The target is the UPF0102 protein CO102_01270 from Candidatus Brennerbacteria, or possibly one domain of it. Its site combines short helical stretches, flanking loops and nearby strands, and the binder is a nanobody that reaches it with all three CDR loops. Nothing here has been tested at the bench: the structures and all changes in binding are computed.

Target sequence: MKNDIGALGEGAAVQFLKRKGYTIVARNFRTKIGELDIICRKGDTIIFVEVKALQMYGADTPDNDFLPEMHFTPSKFHKMQRTALLYCKQNRINPECSMRFDLIAIDADENGNAKDIRHYENLGE

Starting nanobody, numbered sequentially rather than by an antibody scheme: QVQLVESGGGLVQAEGSLRLSCLVSGDFYIIASYGWYRQAPGKQREFVARISPRGKIDYADSVRGRFTISKDNSKKTLYLQMGSLQPEDTAVYYCRLRSYEEYWGQGTQVTVSS

Modelled complex:
Amino acid sequence: MKNDIGALGEGAAVQFLKRKGYTIVARNFRTKIGELDIICRKGDTIIFVEVKALQMYGADTPDNDFLPEMHFTPSKFHKMQRTALLYCKQNRINPECSMRFDLIAIDADENGNAKDIRHYENLGE
Amino acid sequence: QVQLVESGGGLVQAEGSLRLSCLVSGDFYIIASYGWYRQAPGKQREFVARISPRGKIDYADSVRGRFTISKDNSKKTLYLQMGSLQPEDTAVYYCRLRSYEEYWGQGTQVTVSS
Repeated sequence: MKNDIGALGEGAAVQFLKRKGYTIVARNFRTKIGELDIICRKGDTIIFVEVKALQMYGADTPDNDFLPEMHFTPSKFHKMQRTALLYCKQNRINPECSMRFDLIAIDADENGNAKDIRHYENLGE
Repeated sequence: QVQLVESGGGLVQAEGSLRLSCLVSGDFYIIASYGWYRQAPGKQREFVARISPRGKIDYADSVRGRFTISKDNSKKTLYLQMGSLQPEDTAVYYCRLRSYEEYWGQGTQVTVSS
């Protein structure tokens, strides 16, 4: 149960970010008000990353317009933003540092391998 | 909590142009599909144009090359620029937002006279 699609997806997202030149700072930051999946840096920017993973079905999908990341609502984004501010305060992040919010969506095959990775940079912009 | 309000419809001569607007009020979904559909009298609602969450644009074959969809996130507005309009384009045009939920506007009438 613990190493299901969510855990495998987060691991794939970490490797993807490393290959794109990001430095991983923290993972799975949790508070009463919310969670941050991956926290990373690139240059002078701290990036908070949400990961959404879905294991692909073998049959046709019922809706070509549906993506698993569509469950990322404005409410979840606002919660993510509030949690990021708490993280920055607790860790005394330089107030001159730019904040950025990203989402990584992953489609995994029946074996758990990432078949497609979609990186949404700079949410809200 | 989301409302979609279309504007810009009206009566236009064949070969004319119109620009439709769709203002999104309330929650603005970042990861969503935004599009235009239309329904002519006695026909089913049909797809016209769409912008996917990653910015891919798709058009119905009947409007490709004549219509252009765009979105201005700062103004929370979706646009449809319609050129070379023909009587067959006469319809009520609807704005659509698809996330895990689906939202529709009330529609705006476009009438193209010969």

Each step makes replacements in the binder and is compared with the reference, the best design so far. At the outset, the binder's CDR1 lies along target residues 69 to 77 and reaches Y120 and L123. CDR2 meets the target's L67, M70, R118 and Y120, and CDR3 meets its D63, D65, H71 and T73.

Step 1. Do Y to F at position 29, I to L at position 31 and R to K at position 54 hurt binding?

Prediction: Yes, they hurt it. In the reference, the binder's Y29 rests on the target's T73 and P74, I31 on its E69, M70, F72 and Y120, and R54 on its R118 and Y120. The replacements are conservative, yet the variant has no reliable pose, so contacts cannot explain the loss.

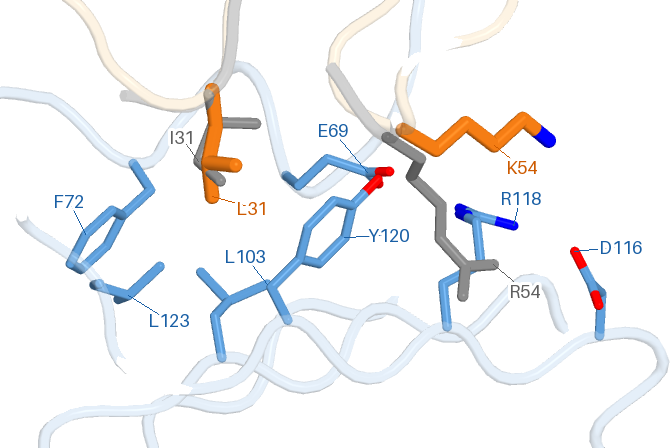
I to L at position 31 and R to K at position 54 near target F72, R118 and Y120, with old side chains gray, new ones orange and target residues blue. The close-ups each come from a single predicted structure, whose polar contacts are dashed; the text goes by what most predictions agree on, which may be fewer bonds.

Step 2. With I to Y at position 31, R to K at position 54, S to R at position 99 and Y to R at position 100, does the variant bind more tightly than the reference?

Prediction: No, less tightly. Its placement is uncertain. Tyrosine may crowd the space the binder's I31 filled, and arginines add positive charge to CDR3 where Y100 lay against the target's H71 and T73.

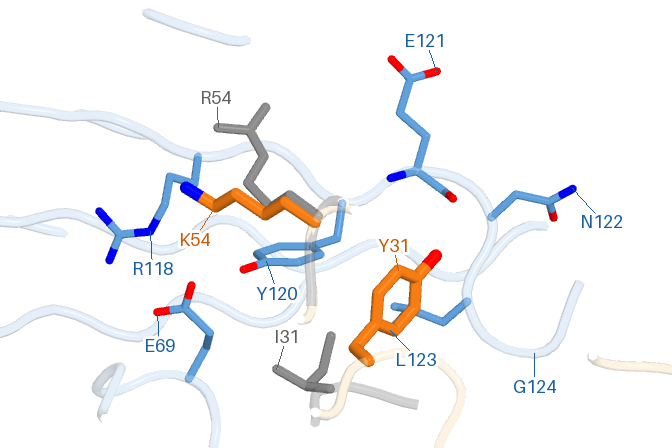
I to Y at position 31 and R to K at position 54, laid onto the earlier pose near target E69, R118 and Y120.

Step 3. Is the nanobody a worse binder after S to A at position 33, S to N at position 99 and Y to E at position 100?

Prediction: Yes, it binds worse. Both serines only grazed the target's M70, while the binder's Y100 offered a ring to target H71 and T73. Without a dependable pose, the cause stays open.

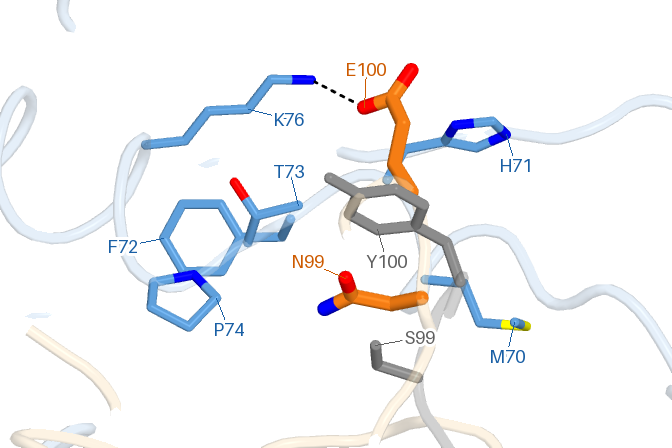
Y to E at position 100 and S to N at position 99, with target M70, H71, T73 and K76.

Step 4. Do I to L at position 31, S to N at position 52 and R to K at position 54 leave binding intact?

Prediction: Yes, and they improve it. The binder's L31 keeps target E69, F72 and Y120 but leaves M70. Where serine had no lasting contact, N52 hydrogen-bonds to target N64 and leans on L67. K54 trades target Y120 for L67 and forms salt bridges with D107 and D116, despite the positive R118 nearby. The pose shifts, and the binder's F28 takes over from D27 and Y29, settling on target F72, P74 and F77.

Step 1 shared the replacements at 31 and 54, so gaining N52, keeping Y29 or both appear to matter. This design becomes the reference.

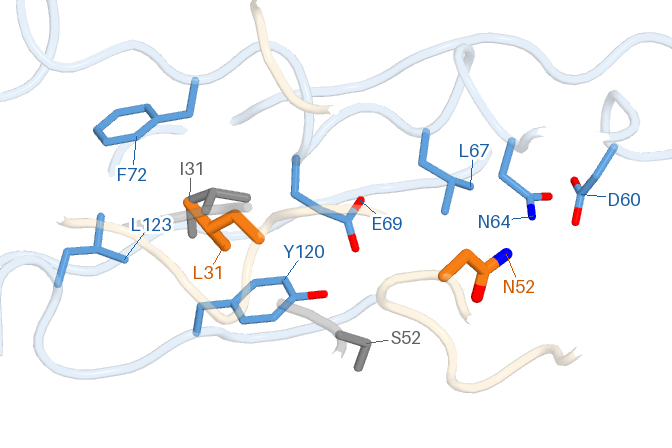
I to L at position 31 and S to N at position 52, with target N64, L67, F72 and Y120.

Step 5. Do D to K at position 58 and Y to E at position 100 hurt binding?

Prediction: No, they help. The binder's D58 only brushed target N64, whereas K58 forms a salt bridge with target D65. Y100 had a backbone hydrogen bond to target M70 and lay on T73 and P74; E100 hydrogen-bonds to H71, rests on H71 and T73, and pairs with K76. Matching charges at both places plausibly explains the gain, though neither replacement is isolated. The pose moves again, with the binder's D27 and Y29 back on target P74 in place of F28. Both replacements pass into the new reference.

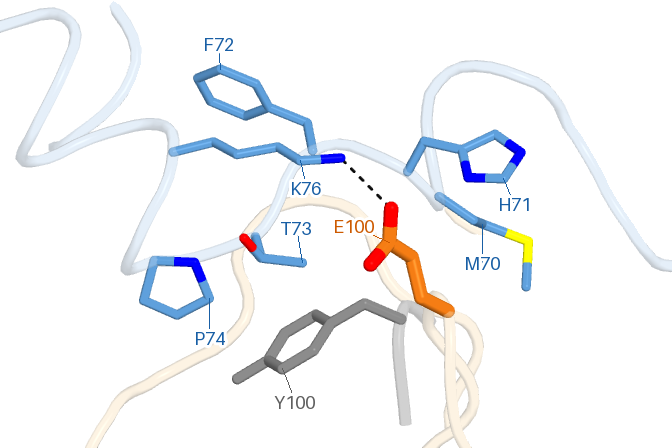
Y to E at position 100, with target H71, T73, P74 and K76.

Step 6. With I to R at position 30 and S to A at position 33, does the variant bind more tightly than the reference?

Prediction: No, less tightly. The binder's I30 sat on the target's hydrophobic F77 and L123. R30 instead lies on Y120 and hydrogen-bonds to the backbone of E121 and N122. Position 33 touches target M70 either way. The binder's F28 displaces D27 and Y29 at target P74, and the exchange apparently does not pay here.

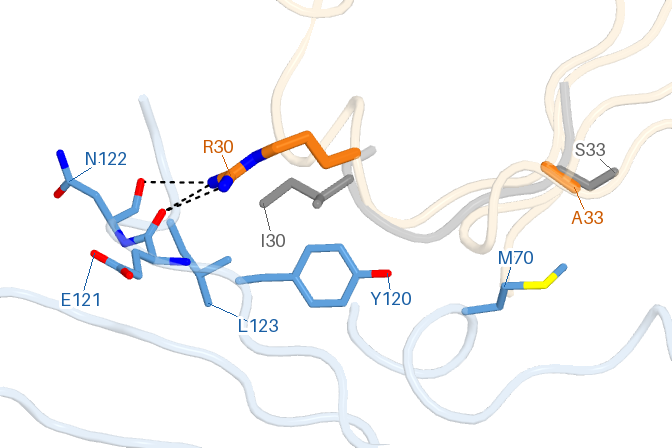
I to R at position 30 and S to A at position 33 near target M70, Y120 and E121, with the old binder laid onto the new pose.

Step 7. Is the nanobody a worse binder after I to R at position 30, R to W at position 98 and S to N at position 99?

Prediction: Yes, it binds worse. CDR1 rearranges much as in step 6. The binder's R98 lay against target F66 and M70, but the rigid W98 hardly reaches M70. N99 touches that methionine without serine's hydrogen bond to its backbone. A looser CDR3 may contribute.

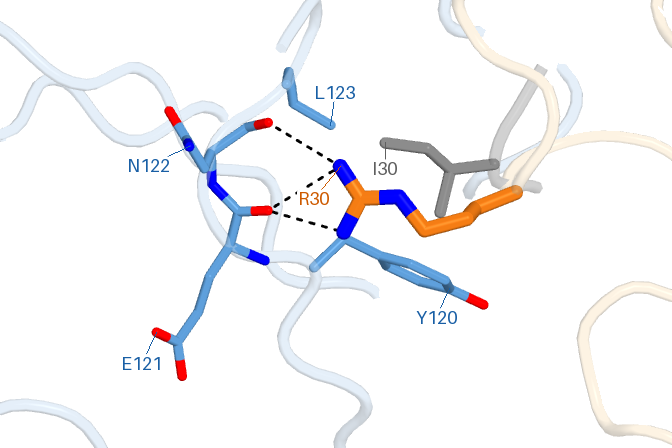
I to R at position 30 near target Y120, E121 and N122, with the old binder laid onto the new pose.

Step 8. Do I to R at position 30, S to A at position 33 and R to W at position 98 leave binding intact?

Prediction: No, they impair it. The binder's R30 again leaves target F77 and L123 for Y120, A33 stays on M70, and W98 gives up most of arginine's contact. The pose shifts, bringing the binder's D27 to target G124. Adding tryptophan does not rescue the pair from step 6.

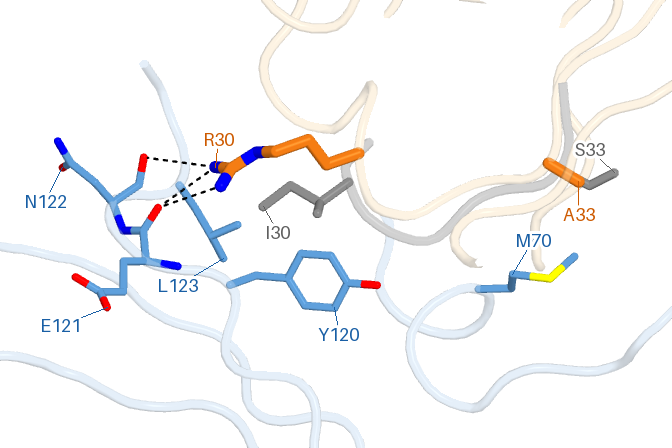
I to R at position 30 and S to A at position 33 near target M70, Y120 and N122, with the old binder laid onto the new pose.

Step 9. Do I to R at position 30 and S to N at position 99 hurt binding?

Prediction: Yes, they hurt it. The binder's R30 reaches the backbone of target E121 and N122, while N99 loses the hydrogen bond to target M70, and F28 again displaces D27 and Y29. R98 is retained, so tryptophan is not needed for a loss like that in step 7.

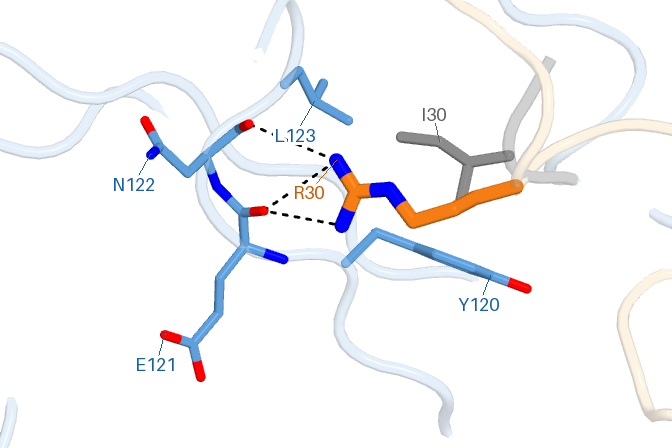
I to R at position 30 beside target residues Y120 to L123, with the old binder laid onto the new pose.

Step 10. With D to G at position 27, Y to L at position 29, R to N at position 50 and K to E at position 54, does the variant bind more tightly than the reference?

Prediction: No, far less tightly. No credible pose emerges. The binder loses the side chains that met target P74, along with R50, which formed a salt bridge with target D65. E54 would also bring negative charge near the target's D107 and D116, a likely source of repulsion.

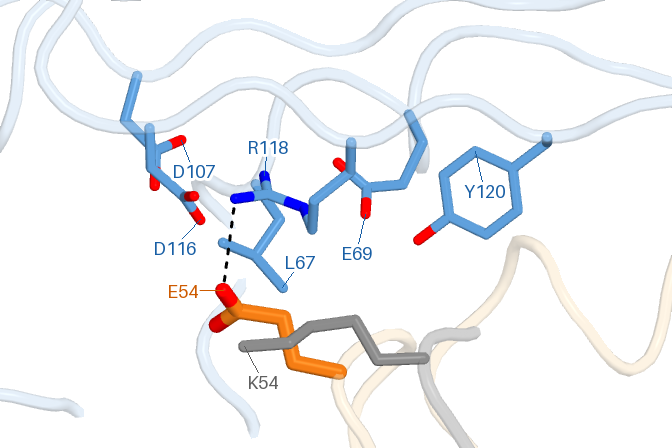
K to E at position 54, with target L67, D107, D116 and R118.

Step 11. Is the nanobody a worse binder after Y to R at position 29, K to S at position 58 and E to Q at position 100?

Prediction: Yes, it binds much worse. The binder's R29 leaves target T73 and P74 for a backbone hydrogen bond with L123. S58 cannot pair with target D65, and neutral Q100 exchanges target H71, T73 and K76 for a backbone bond to M70. Removing the charges added in step 5 probably contributes.

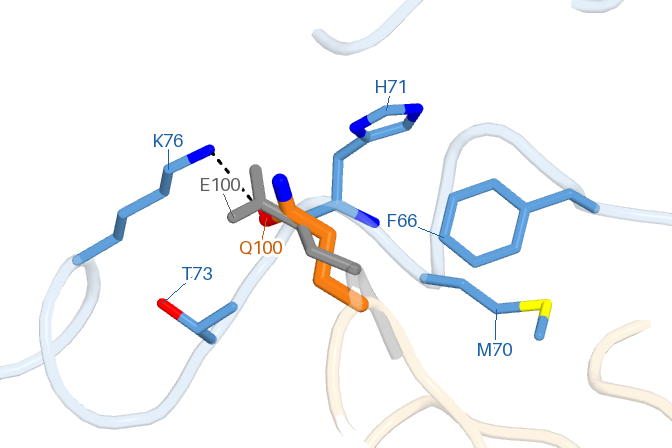
E to Q at position 100, with target M70, H71 and K76.

Step 12. Do D to I at position 27, R to Y at position 50, N to V at position 52 and E to Y at position 100 leave binding intact?

Prediction: No, they impair it severely. The binder's I27 comes off target P74, while V52 keeps L67. Y50 hydrogen-bonds to the backbone of target P62 and N64 but cannot form a salt bridge with D65, which the binder's R96 picks up. Y100 lies on target T73 and P74, abandoning H71 and K76. These uncharged side chains seem a poor trade.

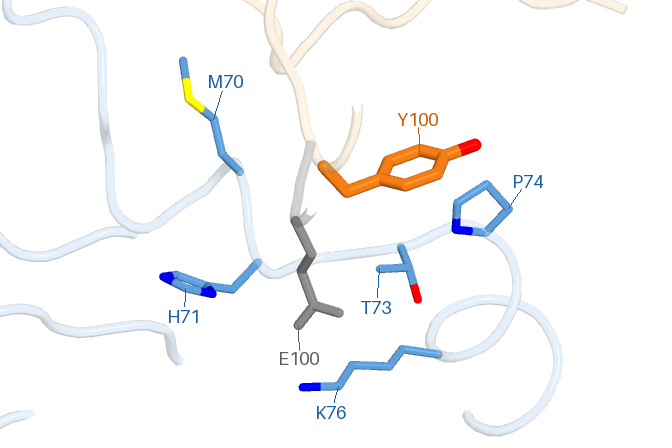
E to Y at position 100, with target H71, T73, P74 and K76.

Step 13. Do A to I at position 32, S to V at position 33, N to V at position 52 and P to W at position 53 hurt binding?

Prediction: Yes, badly. The original binder residues sit around target L67 and M70, with P53 also against E69. Bulkier side chains may not fit there, although the variant has no trustworthy pose to confirm crowding.

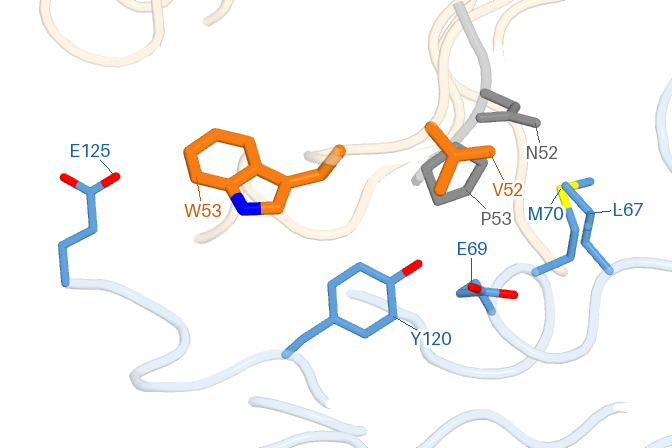
P to W at position 53 and N to V at position 52, with target L67, E69 and M70.

Step 14. With S to A at position 33 and S to N at position 99, does the variant bind more tightly than the reference?

Prediction: No, less tightly. Both positions still touch target M70, but the hydrogen bond from the binder's S99 disappears. CDR1 also loses target T73, L103 and L123. New links from the binder's K56 to target D60 and from E100 to the M70 backbone apparently fail to compensate.

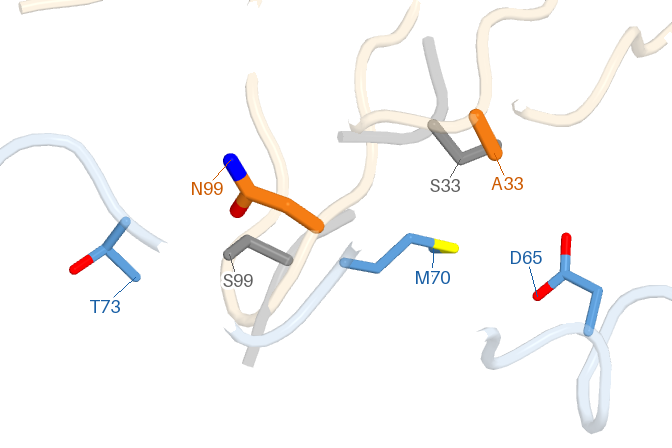
S to N at position 99 and S to A at position 33, with target D65, M70 and T73.

Step 15. Is the nanobody a worse binder after Y to F at position 29 and S to N at position 99?

Prediction: Yes, it binds worse. Lacking tyrosine's hydroxyl, the binder's F29 holds no steady contact, and N99 again forfeits the bond to target M70. The binder's F28 moves onto target F72, P74 and F77, but I30 slips off target L123 and L31 off L103, which may offset that gain.

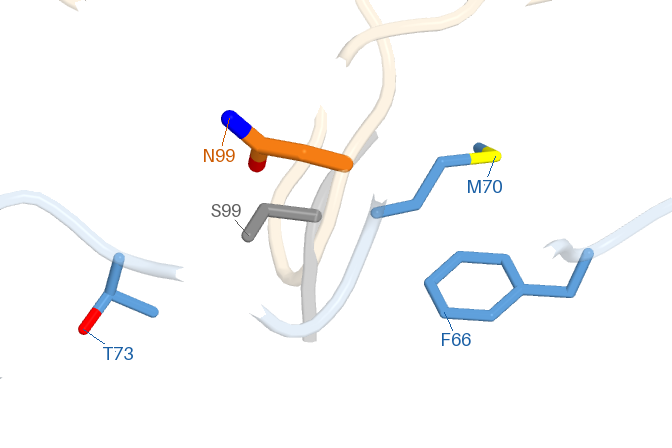
S to N at position 99, with target F66, M70 and T73.

Step 16. Do I to L at position 30, N to D at position 52 and E to Y at position 100 leave binding intact?

Prediction: No, they impair it greatly. The binder's L30 keeps target F77 and L123 and adds G124, so the trouble probably lies elsewhere. D52 scarcely meets target L67 and puts an acid near the target's acidic loop. Y100 bonds to the target's M70 backbone but loses the H71 hydrogen bond and the K76 salt bridge.

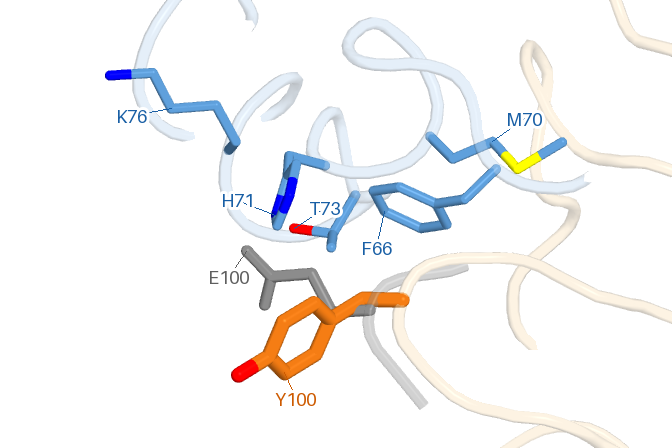
E to Y at position 100, with target M70, H71, T73 and K76.

Step 17. Do L to I at position 31 and N to S at position 52 hurt binding?

Prediction: Yes, by a large margin. Both restore starting residues, and the pose becomes uncertain. The binder's L31 had fitted among target E69, F72, L103 and Y120, with N52 against L67. The pair evidently matters in this reference, though their shares cannot be separated.

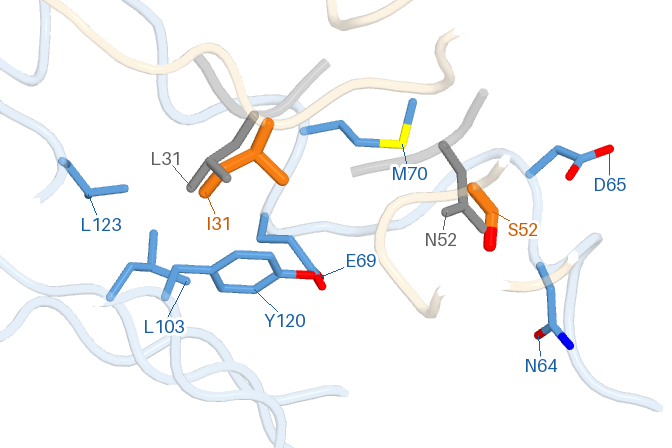
L to I at position 31 and N to S at position 52, with target N64, E69, L103 and Y120.

Step 18. With Y to F at position 29, I to R at position 30, I to P at position 57 and S to N at position 99, does the variant bind more tightly than the reference?

Prediction: Yes, more tightly. The binder's F29 leaves target T73 and P74, while F28 covers F72, P74 and F77. R30 moves from target F77 and L123 to Y120 and the E121 backbone. N99 gives up its predecessor's hydrogen bond and only skims target F66 and M70, and E100 loses target K76. Position 57, in CDR2, has no steady contact before or after.

Similar rearrangements accompanied losses in steps 9 and 15, so contacts do not explain the gain. Proline may stiffen CDR2, or the replacements may work only together. All four are kept.

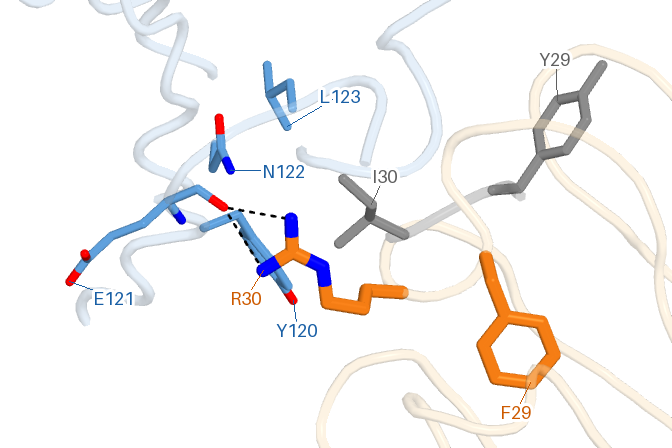
I to R at position 30 and Y to F at position 29 near target Y120, E121 and L123, with the old binder laid onto the new pose.

The design from step 18, which also carries the replacements from steps 4 and 5, is the best overall. It is predicted to bind far better than the starting nanobody, with moderate confidence in its modelled interface.

Final sequence: QVQLVESGGGLVQAEGSLRLSCLVSGDFFRLASYGWYRQAPGKQREFVARINPKGKPKYADSVRGRFTISKDNSKKTLYLQMGSLQPEDTAVYYCRLRNEEEYWGQGTQVTVSS

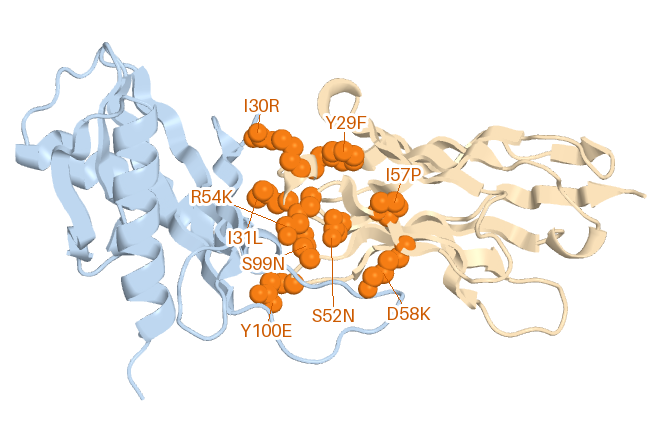
The final complex, with the target pale blue, the binder pale orange and side chains that differ from the start as orange spheres.

For this target, the predictions favor a hydrophobic CDR1 core: an aromatic at binder position 28 over the target's F72, P74, F77 and L123, and leucine at 31 among its F72, L103 and Y120. Arginine at 30, reaching target Y120 and the E121 backbone, is favored only in the combination of step 18, as are F29 and N99.

In CDR2, they favor asparagine at 52, touching target L67 and finally hydrogen-bonding to D65, beside a compact proline at 53. Positive side chains suit the target's acids, with R50 at D65 and K54 at D107 and D116. K58 arrives with a predicted gain, though its salt bridge is not among the final contacts. In CDR3, they favor arginine at 98 against target M70 and glutamate at 100 against H71 and T73, even without the K76 salt bridge.

The predictions argue against replacing the binder's N52 or E100, removing or reversing CDR2's positive charges, and adding bulk around target L67 and M70. Since every step changes several residues, these preferences describe combinations more securely than single replacements.